Minibinder design against N5-carboxyaminoimidazole ribonucleotide mutase

The target is a bacterial N5-carboxyaminoimidazole ribonucleotide mutase, an enzyme of purine biosynthesis. The site is a largely nonpolar surface formed by helices and neighboring loops, and the binder is a helical protein of 93 residues. All structures and binding effects described here come from computation, and none is an experimental measurement.

Target sequence: MAPQVGIVMSCRSEWETMRAASEILTDFDISHEQCVLAPYAVERILKQISDFEAQGFRILIVSGAAYLPGLLAAHTTLPVLGVPIPSRSFRGLDSLVAMVQMPRGLPVGTLAIGEAGAANAALFAVSILALTDRTIRERLQAFRERQTRSVLDDRLP

Starting binder sequence: GKSYPQALVEELAEFAIETLEELGEEDLAELLEKNMKILIKSLAKYDAAAVLFGFIMEFLEYFGFDFDAILEAFLKKVETDPETREKIERKAN

Co-folded model of the target and the binder:
Amino acid sequence: MAPQVGIVMSCRSEWETMRAASEILTDFDISHEQCVLAPYAVERILKQISDFEAQGFRILIVSGAAYLPGLLAAHTTLPVLGVPIPSRSFRGLDSLVAMVQMPRGLPVGTLAIGEAGAANAALFAVSILALTDRTIRERLQAFRERQTRSVLDDRLP
Amino acid sequence: GKSYPQALVEELAEFAIETLEELGEEDLAELLEKNMKILIKSLAKYDAAAVLFGFIMEFLEYFGFDFDAILEAFLKKVETDPETREKIERKAN
């Protein structure tokens, strides 16, 4: 079965954060693959981008800063959802600012820094897929109902 | 020309290449230069400053270099060296 979502990272250490996206997609029974596109291999990355649509991916969830999300968005028509990764500077604010400030014509749908962003990128991908897949839509509705029940049961005054 | 931010980032790349050469990392300097040329060409229709800046940072950190230190040294060179400022202005015009 062809994967619907690609989780794309620039180095293996980003998996600690991006695993949260994979866990959500697995919980929704959404086929996905993760890969690392090393930053020093730009020519290979450009070739791999051209293959993503042919492989059946419908959405890309991309971690990092401006580089990899911007490069992918420039070369594919697939939705690109970006997850800023904390850097040595500004605790990830530099990644966030760079990612939300893409120039006109280069859209990256930017989520929160870190694990919360990875989880929400996966949920956003679920929302996109739910537009045309009733089973996914029903799973998303059930997820939303569980969230409501959890809050009501743990309600504070 | 290019936007001033993109011209600045391209000059940062040249500074980083020179720094790698001074450290004896000539293969990495050539790789950085090659990848920068490919990126600039592939992004020619966009203001690529943010993407190029991100690439330089991720490239240097992937290979274990201190991007913040290199950036700080570059910014001091821009402040104190008229030739560097002239190169940036030429790229932007």

In the starting model, binder L31, F59, Y62 and F63 gather around target Y40. Binder N35 hydrogen bonds to the backbone of target Y40 and V42, while binder I38, L39, V51 and F55 cover a patch that includes target V42, Y67 and L71. Binder Y46 rests on target A74 and L106. Replacements always refer to the binder, and each variant is compared with the parent, meaning the best design up to that point.

The variant L43K, F59A, E61D is disfavored by the calculation. Binder L43 only grazes target L71, A74 and H75, and lysine finds no lasting partner there. D61 gains hydrogen bonds to target S89, but binder N35 loses its bond to the target Y40 backbone. A59 still touches target Y40, though a methyl group probably covers that ring less well than phenylalanine does.

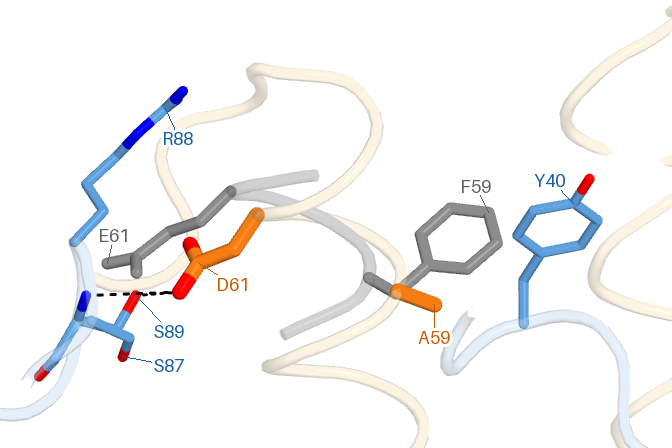
E61D and F59A near target Y40, S87, R88 and S89, with old side chains in gray, new ones in orange and target residues in blue. Throughout, dashed lines are the polar contacts of just the one model drawn; the text goes by what most predictions agree on, which may be fewer bonds.

I38R with F55M is predicted to be deleterious. In helix 2, R38 keeps the isoleucine's contacts, reaches target L46 and forms a salt bridge with target E43. In helix 3, M55 stays on target Y67 but trades target V42 for P39, and binder L39 also leaves V42. An exposed salt bridge may be poor compensation for that lost nonpolar packing.

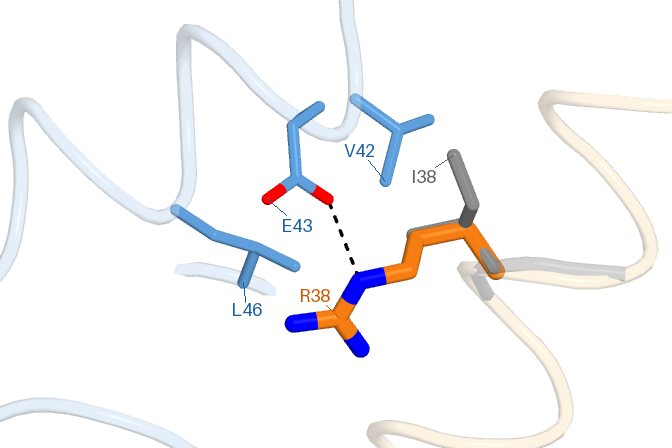
I38R beside target V42, E43 and L46.

The calculation disfavors I38T with L43F. The shorter T38 keeps target V42 but loses E43, while F43 settles against target G70, L71, A74 and L106. Meanwhile, binder L39 leaves target Y67, binder Y46 leaves target A74, and the backbone hydrogen bond between binder S42 and target H75 disappears. The new ring may be displacing its neighbors, although the threonine could also be responsible.

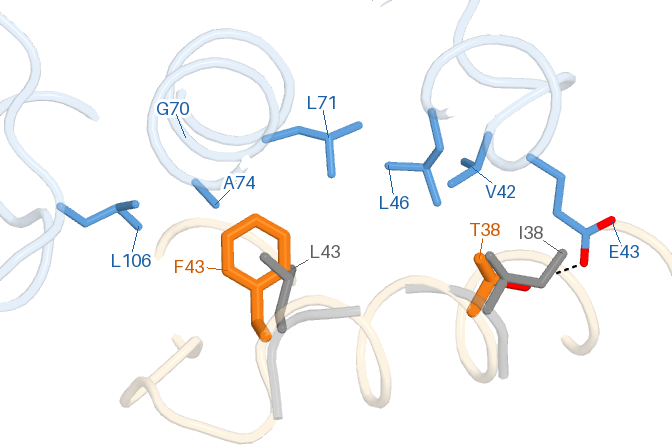
L43F and I38T with target V42, E43, L46, G70, L71, A74 and L106.

Together, L31M, D47N and A50E are predicted to be neutral. M31 lies against target Y40 as leucine does, and positions 47 and 50 only skim the target with either side chain. The bond between binder S42 and target H75 is lost here too, with no evident cost. The parent is kept.

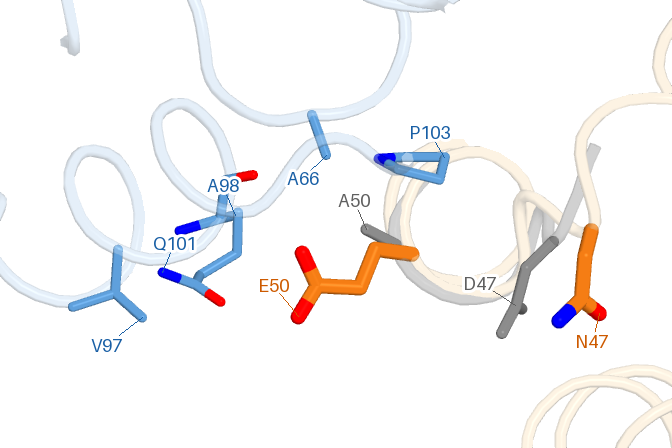
A50E and D47N near target A66, V97, A98, Q101 and P103.

The combination D47N, V51F, Y62F is predicted to be deleterious. N47 remains peripheral, and F62 keeps the tyrosine's contacts with target P39 and Y40. F51, in helix 3, adds target A66 and M102 to the valine's partners, Y67 and G70. However, the binder shifts on the target, and N35 loses its hydrogen bond to the target V42 backbone. The ring at position 51 may be too bulky for the original pose.

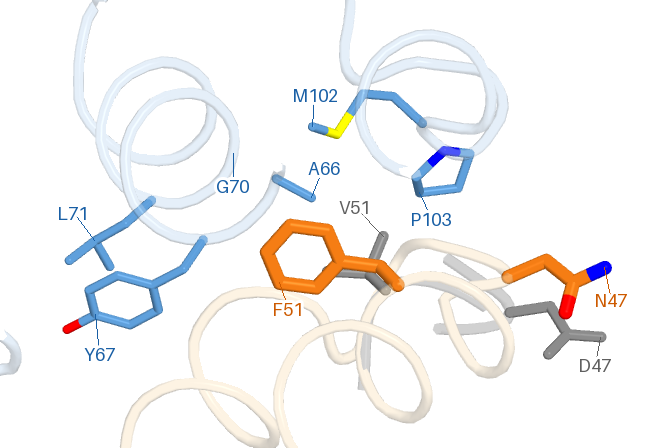
V51F and D47N with target A66, Y67, G70, L71, M102 and P103, the old binder superimposed on the new pose.

For S42A with Y62W, the prediction is neutral. A42 touches target L46 and retains the backbone hydrogen bond to target H75, which needs no serine hydroxyl. W62 extends beyond target P39 and Y40 to C11 and A38. The broader contact brings no net gain, and neither replacement is carried forward.

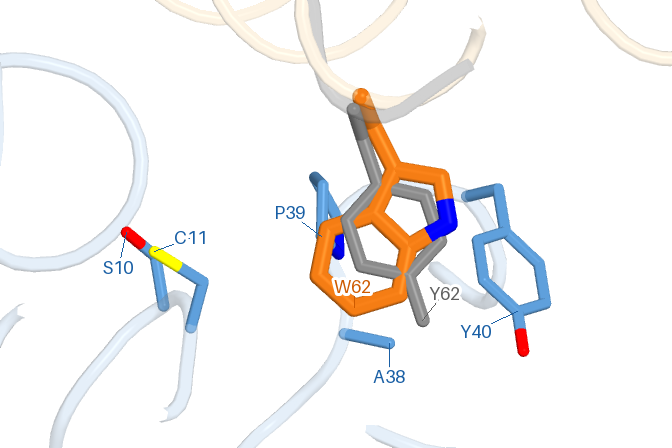
Y62W beside target S10, C11, A38, P39 and Y40.

N35Q with V51I is favored by the calculation. In helix 2, Q35 gives up the hydrogen bond to the target Y40 backbone but keeps the bond to V42 and the packing against it. I51 stays on target Y67 and G70 and also reaches M102, while binder L43 and Y46 close onto target L71 and P103, respectively. One extra carbon at position 51 plausibly fills space without crowding, though the credit belongs to the pair. This variant becomes the parent.

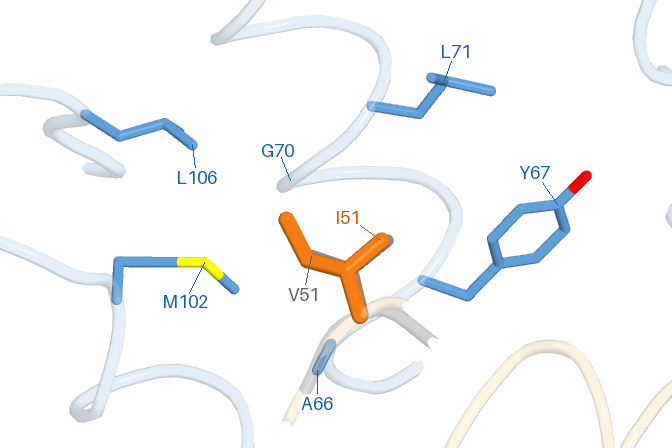
V51I among target A66, Y67, G70, L71, M102 and L106.

L31Y, M57Q and E58Q are together predicted to be beneficial. In the parent, binder L31 only brushes target Y40, whereas Y31 packs against it. Q57 gives up the methionine's contact with target R88. Position 58 moves off target Y67, and its new amide hydrogen bonds to target S10 and rests on P39. Binder Q35 also gains a bond to the target E43 backbone, and binder F55 reaches target Y40. Fuller enclosure of Y40 and the added hydrogen bonds may explain the gain. All three replacements pass into the new parent.

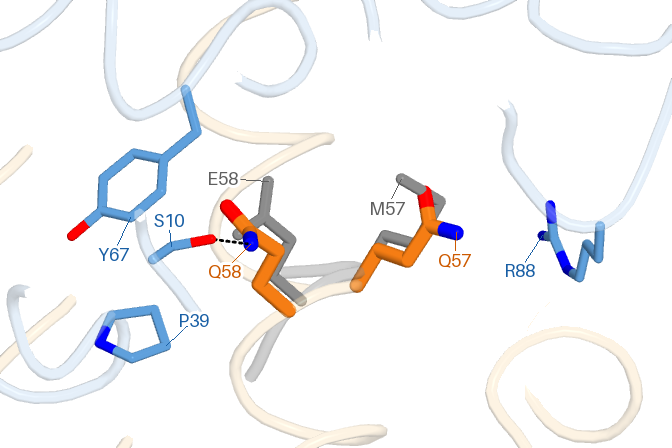
E58Q and M57Q with target S10, P39, Y67 and R88.

G1S with K91R is predicted to be neutral. The positions lie at the binder's N terminus and in helix 5, and neither has a steady contact with the target before or after.

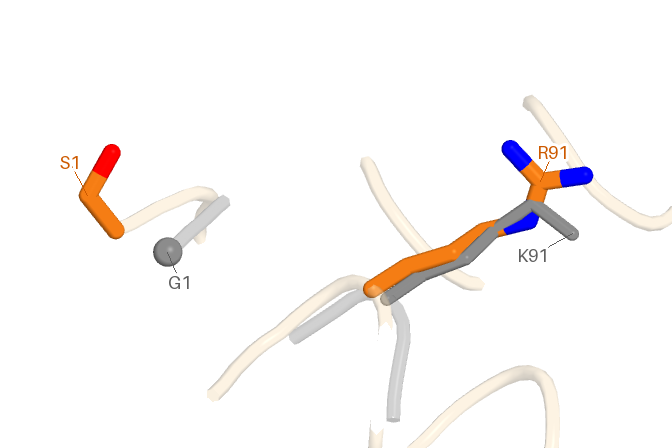
G1S and K91R, with no target residue close enough to draw.

The variant G1S, E86K, K91R is also neutral in the calculation. The added replacement reverses a charge in helix 5, but away from the interface, so the parent stands.

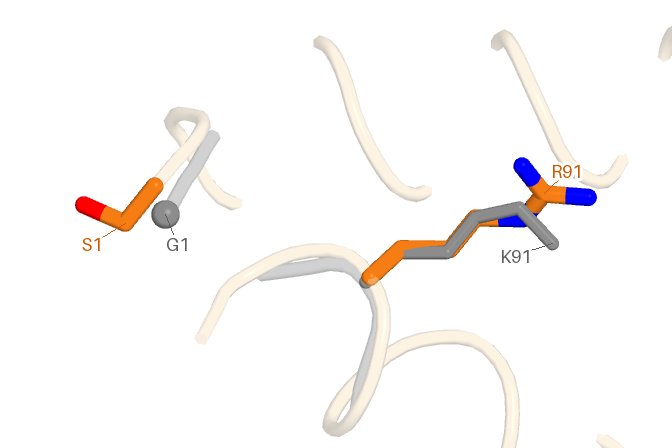
G1S and K91R, with no target residue within drawing range.

The calculation neither favors nor disfavors L23Q, I40V and F53L together. These positions, in helices 1, 2 and 3, do not engage the target. Binder Q35 picks up target A41 and binder Y62 loses target P39, with little net effect.

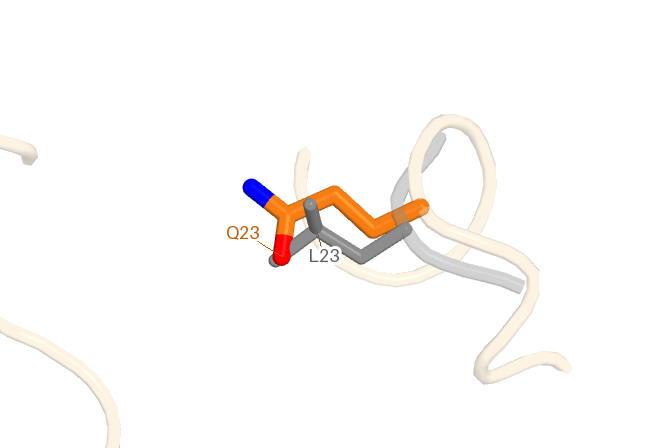
L23Q, with no target residue near enough to show.

L43W with I51M is strongly disfavored. W43 turns a glancing contact into packing on target Y67, G70 and L71, and hydrogen bonds to the G70 backbone. M51 keeps the isoleucine's partners and adds target A66, P103 and L106. Yet binder Q35 loses its bond to target E43, binder S42 its bond to target H75, and binder Y46 its contact with target A74. Two larger side chains sharing one patch may disturb the seating of helix 2.

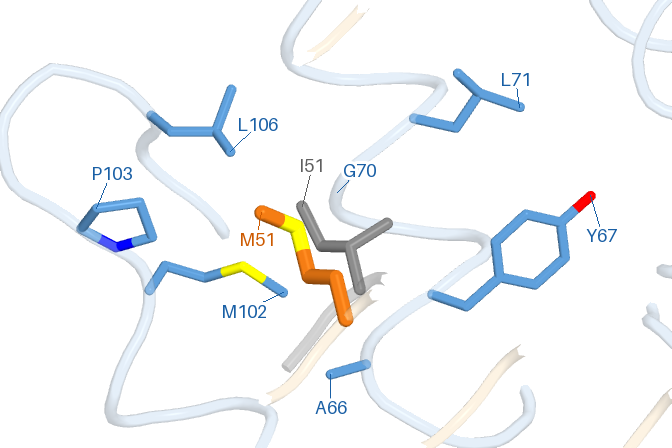
I51M among target A66, Y67, G70, L71, M102, P103 and L106.

Combining G1S, L23Q and I40V is predicted to be neutral. None of these side chains holds a contact with the target, and the parent is unchanged.

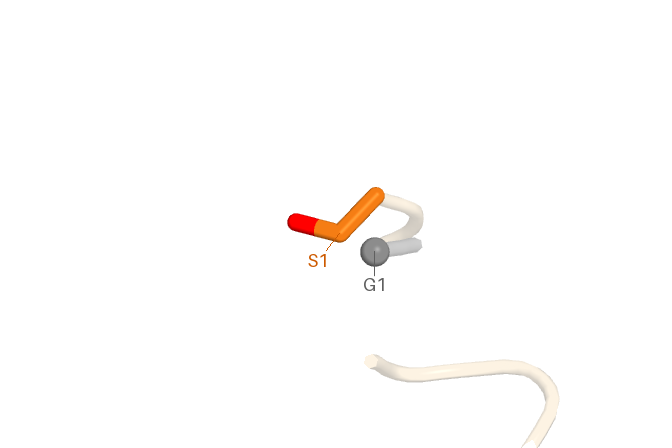
G1S, with no target residue close enough to appear.

The variant I38L, Y62W, F63L is predicted to be strongly deleterious. L38 touches target V42 and E43 as isoleucine does. W62 stays on target Y40 but loses P39, and L63 no longer holds onto Y40. Binder Y31 and Q58 make new contacts with that tyrosine, while binder F55 leaves target V42 and Q35 loses its bond to target E43. Since Y62W appears earlier in a neutral variant, F63L or I38L may be the cause, though tryptophan could also fit this parent less well.

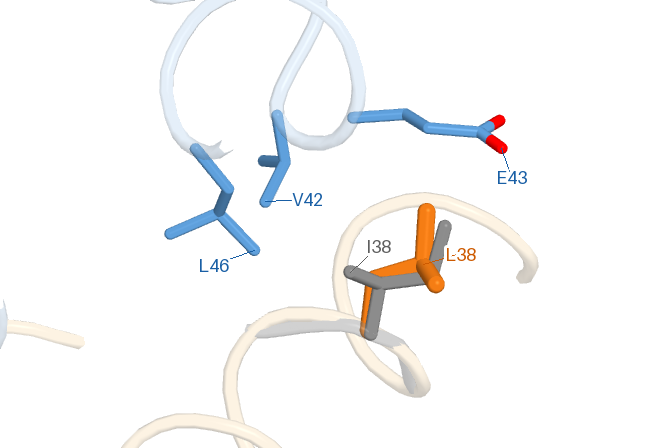
I38L beside target V42, E43 and L46.

The calculation disfavors K34I, Q35E and E61G together. Binder K34 forms a salt bridge with target E43, which isoleucine cannot do. E35 keeps the hydrogen bond to the target V42 backbone but loses the packing there and the bond to E43. Removing a positive charge and adding a negative one beside a target glutamate is a likely penalty. Position 61 has no steady target contact, though glycine may loosen helix 3.

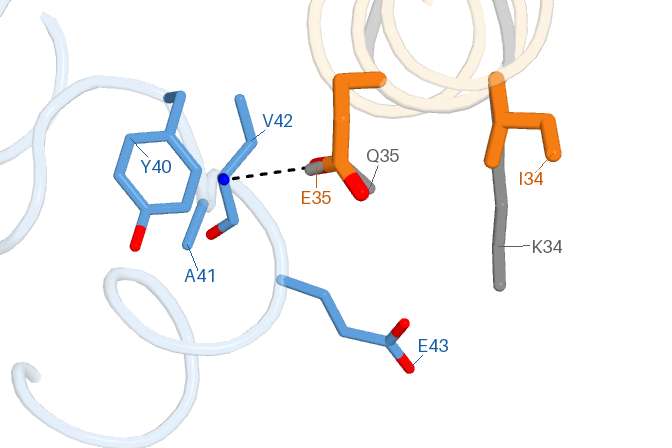
Q35E and K34I with target Y40, A41, V42 and E43.

Y31K, G54R and F59A are jointly predicted to be deleterious. R54 packs on target A65 and Y67, where glycine hardly makes contact. K31 and A59 both still touch target Y40, so the contacts alone do not explain the result. The loss of two aromatic rings around that tyrosine is a plausible reason.

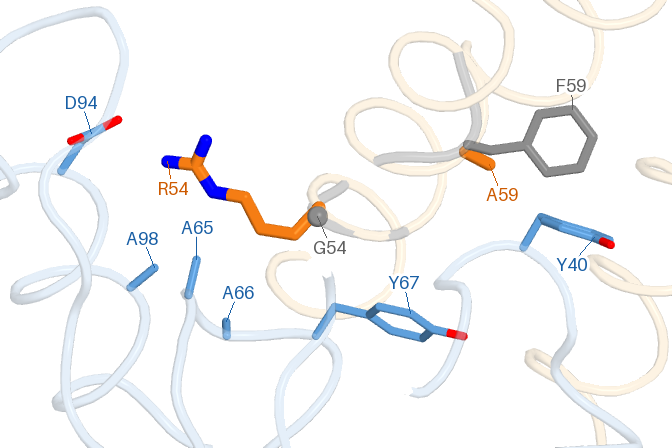
G54R and F59A near target Y40, A65, A66, Y67, D94 and A98.

The best design overall carries L31Y, N35Q, V51I, M57Q and E58Q. The calculation favors it over the starting binder and models its interface with confidence.

Final binder sequence: GKSYPQALVEELAEFAIETLEELGEEDLAEYLEKQMKILIKSLAKYDAAAILFGFIQQFLEYFGFDFDAILEAFLKKVETDPETREKIERKAN

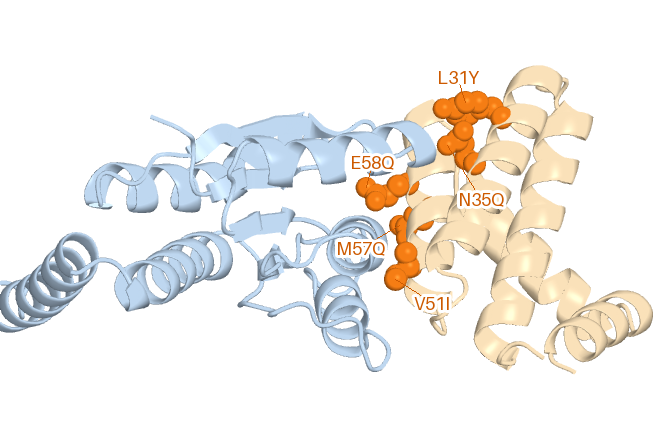
The final complex, with the target in pale blue, the binder in pale orange and side chains that differ from the start as orange spheres.

The predictions favor a binder that surrounds target Y40 with aromatic side chains, here Y31, F55, F59, Y62 and F63. They favor nonpolar coverage of target V42 and Y67 by binder I38, L39 and F55, with isoleucine at binder position 51 reaching target M102 and binder Y46 lying on target A74, P103 and L106. The favored polar arrangement is binder Q35 bonding to the backbone of target V42 and E43, binder K34 pairing with target E43, and binder Q58 bonding to target S10.

Because replacements come in groups, the cautions apply to patterns more than to single residues. The calculation disfavors variants that shrink binder F59 or F63, replace I38, put phenylalanine, tryptophan or lysine at position 43, exceed isoleucine with phenylalanine or methionine at position 51, or make positions 34 and 35 more negative. The replacements tried only at positions away from the interface are predicted to change little. Modest changes that preserve the existing packing are favored over large side chains that gain contacts at their neighbors' expense.